Side-chain replacements in a minibinder for a bacterial DUF177 protein

The target is a bacterial DUF177 domain-containing protein, and the sequence used here may represent just one of its domains. The binding site spans a helix, neighbouring strands and several loops, where acidic side chains mingle with hydrophobic ones. The binder is a helical miniprotein of 85 residues.

Target sequence: MLRRKKMRLELQKLNIEEGSSQSFAFEETSVGDLPGVTLLEPVTGQFVLSNLGIGYQFSGSFNVKVSQPCVRCLDSVMEDVEFDVNETYLLNGEEDPDQEGVFALESDVLDVSDVVRQNLLIEVTEFPLCKDDCRGLCPECGANLNSTVCPHQKLLEEK

Starting binder: NKFDKKLDELIEETKKILKNPPKELKEYKEIRENLKEKMMGIISEIIKTSPEEEWSKRINKNAEKTRPVIKKYDKLELKALRKAQ

Here is the predicted structure of the unmutated complex.
Amino acid sequence: MLRRKKMRLELQKLNIEEGSSQSFAFEETSVGDLPGVTLLEPVTGQFVLSNLGIGYQFSGSFNVKVSQPCVRCLDSVMEDVEFDVNETYLLNGEEDPDQEGVFALESDVLDVSDVVRQNLLIEVTEFPLCKDDCRGLCPECGANLNSTVCPHQKLLEEK
Amino acid sequence: NKFDKKLDELIEETKKILKNPPKELKEYKEIRENLKEKMMGIISEIIKTSPEEEWSKRINKNAEKTRPVIKKYDKLELKALRKAQ
Repeated sequence: MLRRKKMRLELQKLNIEEGSSQSFAFEETSVGDLPGVTLLEPVTGQFVLSNLGIGYQFSGSFNVKVSQPCVRCLDSVMEDVEFDVNETYLLNGEEDPDQEGVFALESDVLDVSDVVRQNLLIEVTEFPLCKDDCRGLCPECGANLNSTVCPHQKLLEEK
Repeated sequence: NKFDKKLDELIEETKKILKNPPKELKEYKEIRENLKEKMMGIISEIIKTSPEEEWSKRINKNAEKTRPVIKKYDKLELKALRKAQ
């Protein structure tokens, strides 16, 4: 039982025949903890789960609008994130440390919300800037230099 | 020059890690903290040595150059995270 996750699939109960696939819609207002990232709308998307016989293939595309604080001025920066998730879960597969997106299947439960959350965190901008020429905050008083002129700028201009 | 050299060194250091990646999650977390410190150091150097009108352009270009190697690092850390669970 994981914390407040919305979409968990019991793979054997899905009864997907070997060599076959099943399509799913995804729409969730929360996917779990997102440190430094705020969802501005539900995460939406679609995915296909395929039974490979030796495991499962997850292939999906997702959309969400998020906000993060600007690394310089702390204003909210909004971003439309569109991302694909392609993951393979092998029943008895040997893990290759250099092979991205291939995992051992550790349980019969696939936590789709957690898969989406983890991949979203990889896809968001790491150092968001509100604009290319963001001036940041005054180090003396904390004024947002993009919208304000503060007295301390005169001292900085001299040297 | 100076911050560009530091950026190239960071990218090469990250590529070396990706060629022989760590196995344990805690090693990934330790390496990530070191990479963050170096990236913040590069950003600080850009601000200290560049005209103000160049700050955001140089910071953004830095991010564009590092994003591919950091994203690959993130995907390998995800593998370690799921193994630790």

All structures and binding effects described here are computed, not measured. Each variant is made from the baseline, the best design up to that point, and compared with it. Replacements are always in the binder.

1. Trp55Lys merits a look, because it is predicted to improve binding. The tryptophan, in helix 3, rests against target Arg72, whereas the lysine only grazes target Asp132. With so little new contact, the gain may come from removing a bulky ring beside Arg72. This variant becomes the baseline.

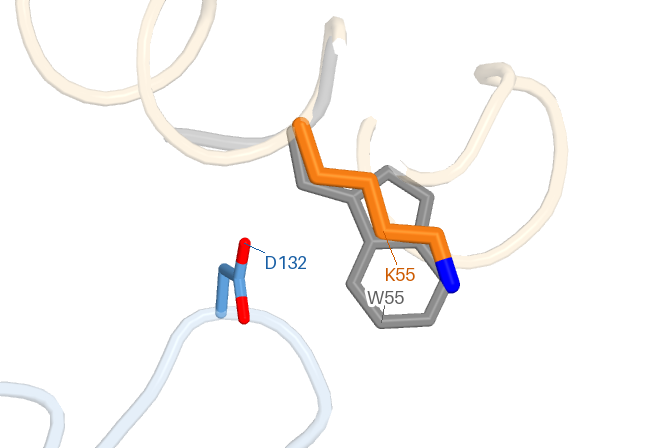
Trp55Lys near target Asp132, with the old side chain in gray, the new one in orange and the target in blue. The close-ups each come from a single predicted structure, whose polar contacts are dashed; the discussion ignores those that don't recur across predictions.

2. Met39Tyr with Leu76His likely disfavors complex formation, and by a wide margin. Met39 in helix 2 lies against target Phe127, while Leu76 in helix 3 has no consistent partner. The variant cannot be placed reliably on the target. A rigid tyrosine may fit poorly where flexible methionine meets the ring, but the two effects cannot be separated. Neither replacement is kept.

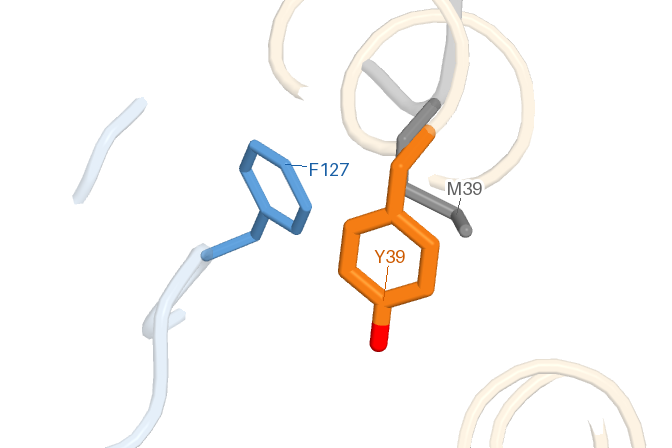
Met39Tyr beside target Phe127, overlaid on the baseline pose.

3. Judged against the baseline, Lys75Asn confers greatly diminished predicted binding. Lys75 in helix 3 lies along target Glu100, and with asparagine no dependable binding mode emerges. The shorter, neutral side chain plausibly lacks the reach and charge suited to this acidic loop, and it is also a poorer helix former. Lys75 stays.

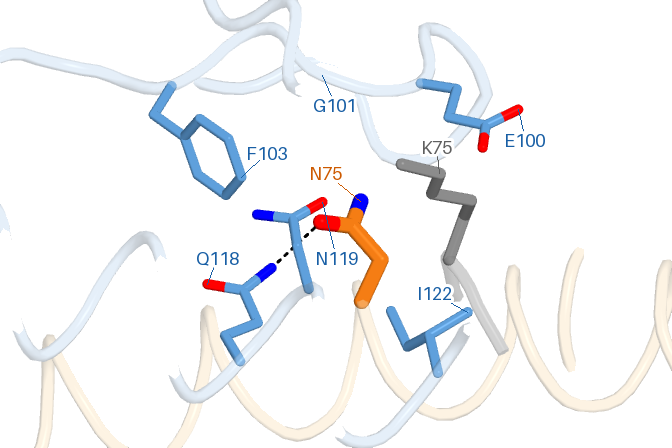
Lys75Asn with target Glu100, Phe103, Gln118 and Ile122.

4. The model suggests that Leu78Lys severely hinders recognition of the target. Leu78 in helix 3 nestles against target Phe103 and Gln118, whereas the variant's position is uncertain. The probable cost is that of burying a charge where a nonpolar side chain covers an aromatic ring. The baseline stands.

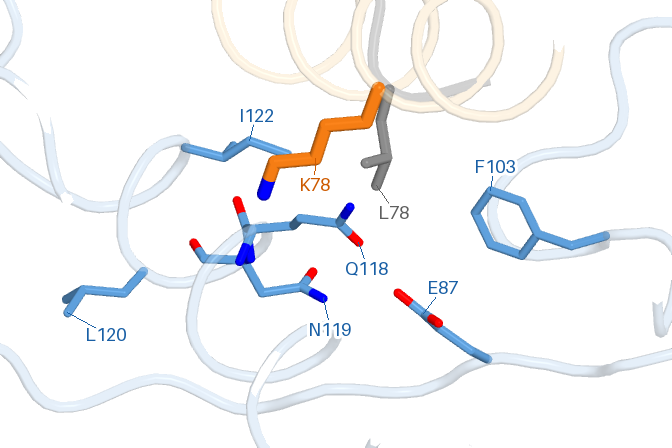
Leu78Lys overlaid on the baseline pose, near target Phe103, Gln118 and Ile122.

5. Following Arg67Gly, the binder is expected to bind far more weakly. Arg67 in helix 3 hydrogen-bonds to the backbone of target Glu123, and the glycine variant yields no convincing complex. Glycine removes the side-chain donor and may also loosen the helix. Arginine is retained.

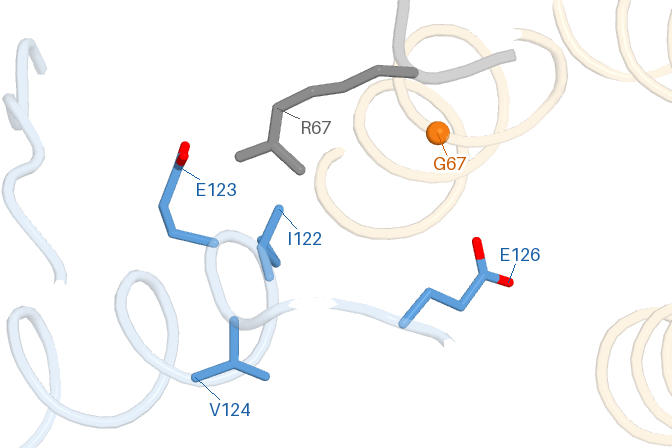
Arg67Gly with target Ile122, Glu123, Val124 and Glu126.

6. Checked in silico, Lys55Ala with Asp74Leu looks like an upgrade. Ala55 gives up the lysine's glancing contact with target Asp132. Further along helix 3, Asp74 touches target Ile122 but sits near the like charge of target Glu126; leucine keeps the contact without the charge. Binder Lys79 also gains contact with target Pro97. A better hydrophobic match and less repulsion could explain the gain, although neither replacement is tested alone. Both enter the baseline.

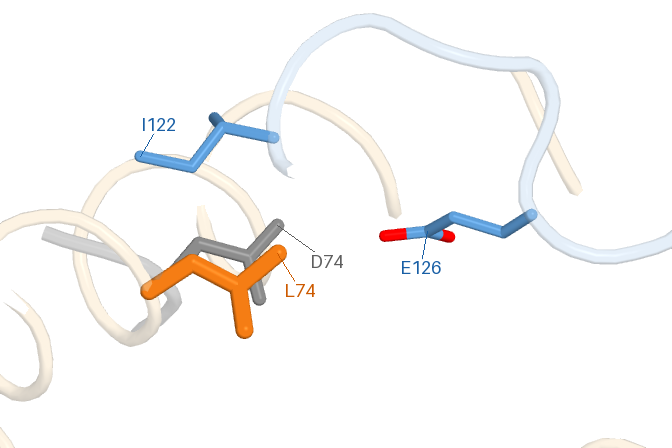
Asp74Leu with target Ile122 and Glu126.

7. Arg67Met with Lys79Tyr merits a look, because it is predicted to impair binding severely. Met67 trades the hydrogen bond to target Glu123 for contact with Glu126. Lys79, late in helix 3, forms a salt bridge with target Glu95, bonds to the backbone of Asp96, Gln99 and Val102, and touches Pro97 and Phe103. Tyrosine merely leans on target Glu100, Gly101 and Phe103. The binder also shifts: its Leu78 moves from target Phe103 to Ile122, its Lys75 leaves Glu100, and its Lys83 reaches Pro97 and Phe103. Lost polar anchoring is a likely cause, though each replacement's share is unknown. Neither is kept.

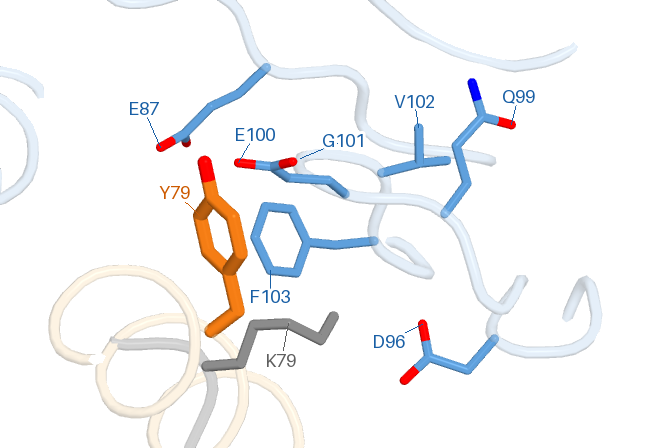
Lys79Tyr with target Asp96, Gln99, Glu100, Gly101, Val102 and Phe103.

8. Lys79Gly likely disfavors complex formation. The lysine's salt bridge and backbone hydrogen bonds disappear, leaving only a faint touch on target Phe103. Made alone, this replacement supports the idea that an ammonium group on a long tether suits the carbonyls of the acidic loop. Lys79 stays.

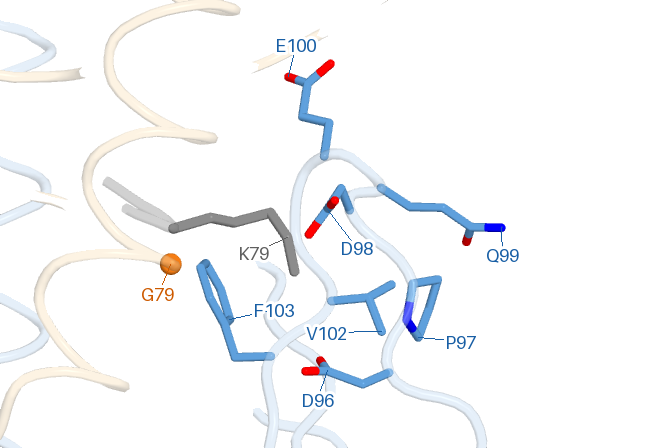
Lys79Gly beside target Asp96 through Glu100, Val102 and Phe103.

9. Relative to the baseline, Lys71Phe confers much weaker computed binding. Lys71 in helix 3 lies against target Ile122 and pairs with Glu123, while the variant finds no well-defined placement. Lysine offers both a nonpolar stem and a charged tip, and the wider, uncharged ring presumably cannot serve both neighbours. The baseline is unchanged.

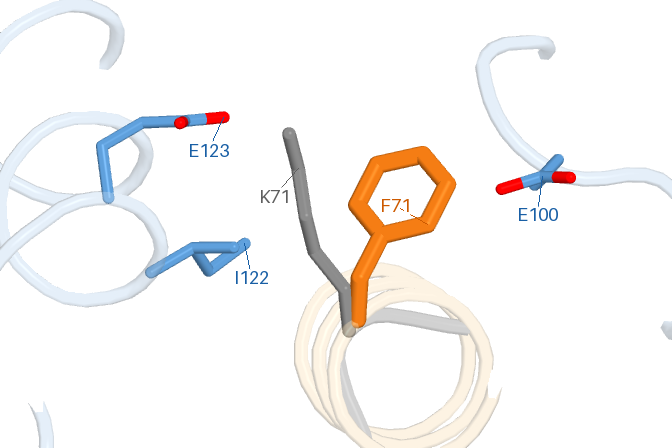
Lys71Phe overlaid on the baseline pose, with target Glu100, Ile122 and Glu123.

10. Modelling suggests that Met39Ile with Arg82Leu greatly hinders recognition. Met39 contacts target Phe127. Arg82, near the end of helix 3, forms a salt bridge with target Glu87, rests on Phe103 and hydrogen-bonds to Gln118. No trustworthy arrangement is found for the variant. Leucine cannot supply those polar interactions, but branched isoleucine may also fit badly, so the cause remains unassigned. Both are set aside.

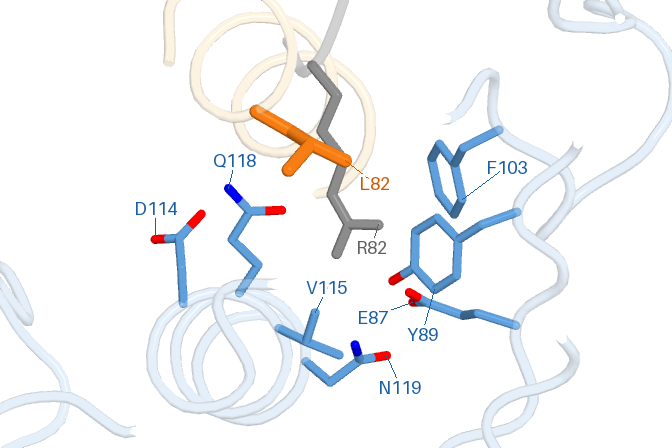
Arg82Leu with target Glu87, Tyr89, Phe103 and Gln118.

11. Following Ala55Tyr, the binder is predicted to bind more weakly. Alanine has no lasting contact, whereas tyrosine settles against target Arg72, and binder Ser56 gains a hydrogen bond to the backbone of target Lys131. Added contacts thus need not help. Together with the tryptophan in the starting design, this suggests that a large aromatic group is unwelcome here. Ala55 remains.

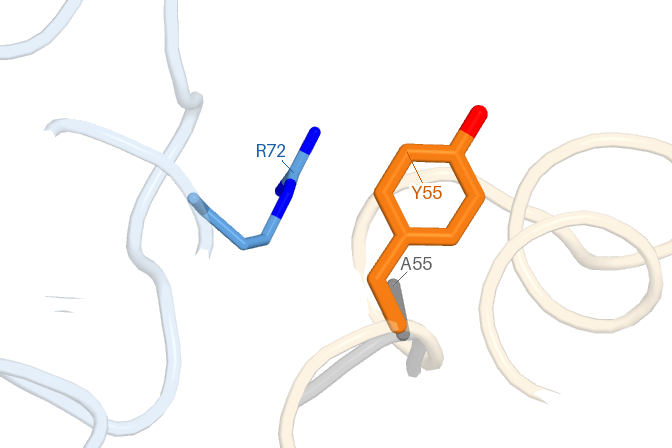
Ala55Tyr beside target Arg72, with the old binder overlaid on the new pose.

12. Checked in silico, Ile47Arg with Leu78Pro looks like a major downgrade. Ile47 in helix 2 touches target Arg72, and Leu78 meets target Phe103 and Gln118; the variant has no reliable docking position. Arginine would bring like charges together, and proline would probably distort helix 3. Either could be responsible, and neither is carried forward.

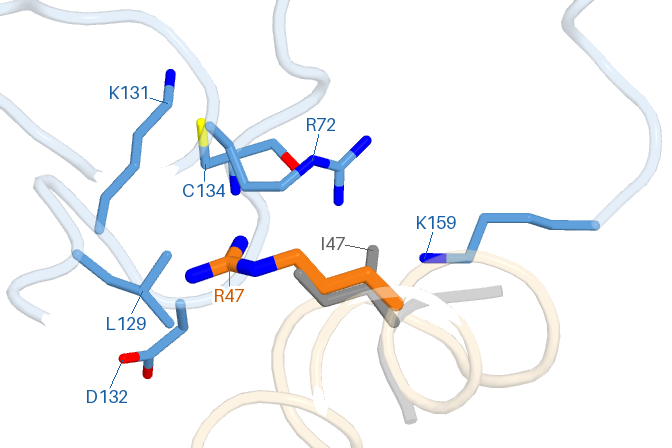
Ile47Arg overlaid on the baseline pose, near target Arg72, Leu129 and Asp132.

13. Arg82Lys merits a look, because it is computed to impair binding. Lysine preserves the salt bridge to target Glu87 and the contact with Phe103, but loses the hydrogen bond to Gln118. Binder Lys79 also rearranges, pairing with target Asp96 and bonding to the backbone of Pro97 instead of Gln99. Charge alone appears insufficient, perhaps because arginine's broad head can span both Glu87 and Gln118. Arg82 stays.

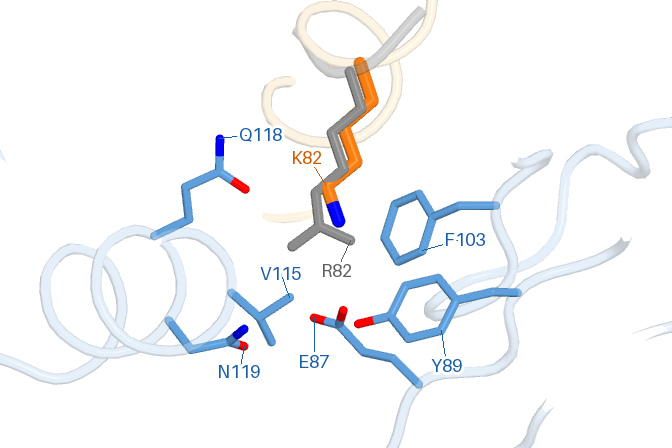
Arg82Lys with target Glu87, Phe103 and Gln118.

14. Pro21Ser likely disfavors complex formation. Pro21, in a binder loop, has no persistent target contact in this baseline, while serine hydrogen-bonds to target Asp98. The contacts do not explain the loss, though proline's rigidity may help to shape the loop. Proline is retained.

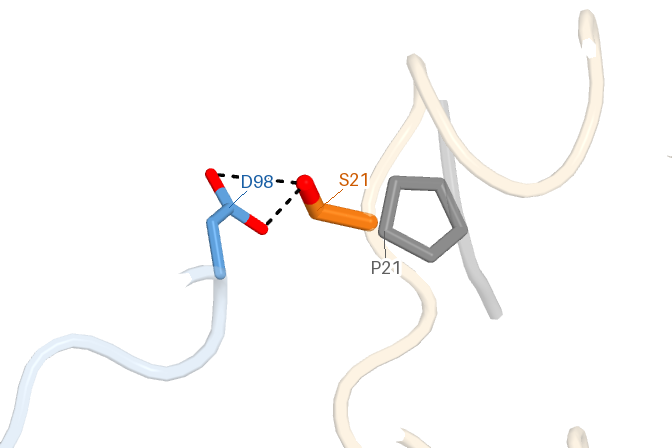
Pro21Ser beside target Asp98.

15. Judged against the baseline, Thr66Glu confers improved predicted binding. Thr66 in helix 3 makes no regular contact, and glutamate lands near target Glu126, a pairing that would ordinarily repel. Elsewhere, binder Leu81 gains contact with target Gln118. The local chemistry does not account for the benefit, which might reflect glutamate's greater helix propensity or a subtle change in seating. Glu66 joins the baseline.

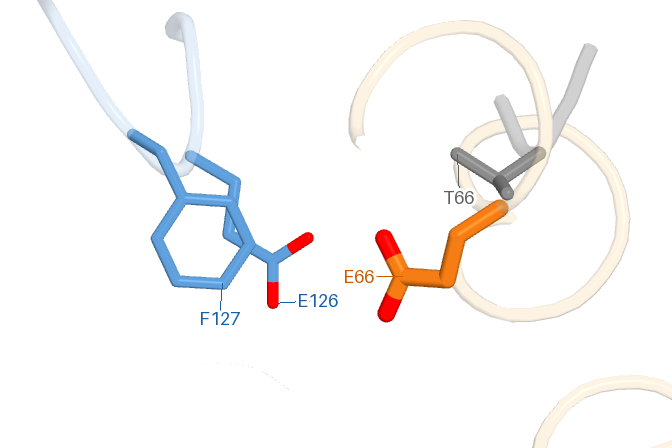
Thr66Glu with target Glu126 and Phe127.

16. The model suggests that Arg67Leu sharply hinders recognition. In this baseline, Arg67 hydrogen-bonds to the backbone of target Ile122, Glu123 and Val124. Leucine makes no sustained contact, and a new salt bridge between binder Lys75 and target Glu100 does not compensate. Since helix-friendly leucine fares badly, as glycine does, arginine's hydrogen bonds are probably what matters. Arg67 stays.

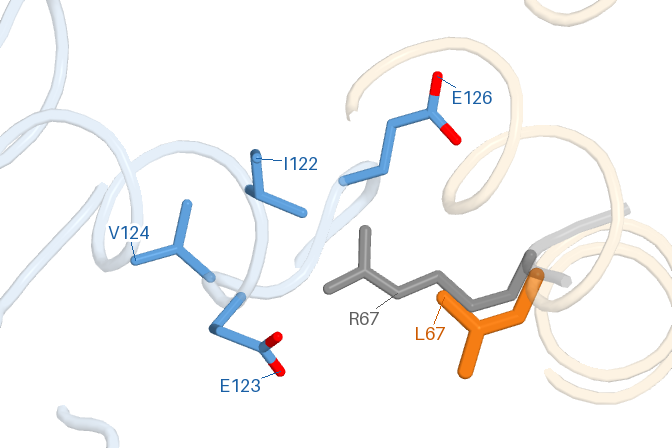
Arg67Leu with target Ile122, Glu123, Val124 and Glu126.

The best design overall is variant 15, which differs from the start by Trp55Ala, Thr66Glu and Asp74Leu. Its predicted binding is far better than that of the starting binder, and its interface is modelled with confidence.

Final binder: NKFDKKLDELIEETKKILKNPPKELKEYKEIRENLKEKMMGIISEIIKTSPEEEASKRINKNAEKERPVIKKYLKLELKALRKAQ

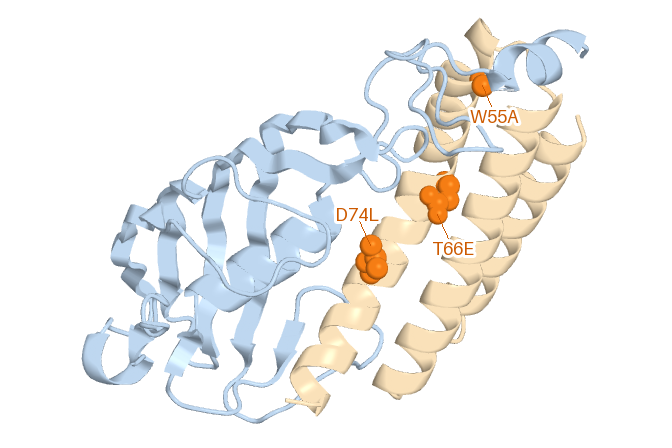
The final complex, with the target in pale blue, the binder in pale orange and the side chains that differ from the start as orange spheres.

Against this target, the predictions favor long, basic side chains along helix 3. Binder Arg67 engages the target backbone from Ile122 to Val124, Lys71 pairs with Glu123, Lys75 and Lys79 meet the acidic loop around Gln99, and Arg82 links Glu87 with Gln118. Nonpolar side chains suit the positions in between, with binder Leu78 on target Phe103 and, on less direct evidence, Leu74 on Ile122. Helix 2 supplies Met39, Met40 and Ile43 against target Phe127 and Ile47 against Arg72, though their individual contributions are untested.

The predictions also favor a nonaromatic residue at binder position 55, proline at 21 and glutamate at 66, preferences that contacts alone would not reveal. They argue against placing a charge at 78, stripping the basic side chains from 67, 71, 75 or 79, and treating lysine as a substitute for arginine at 82.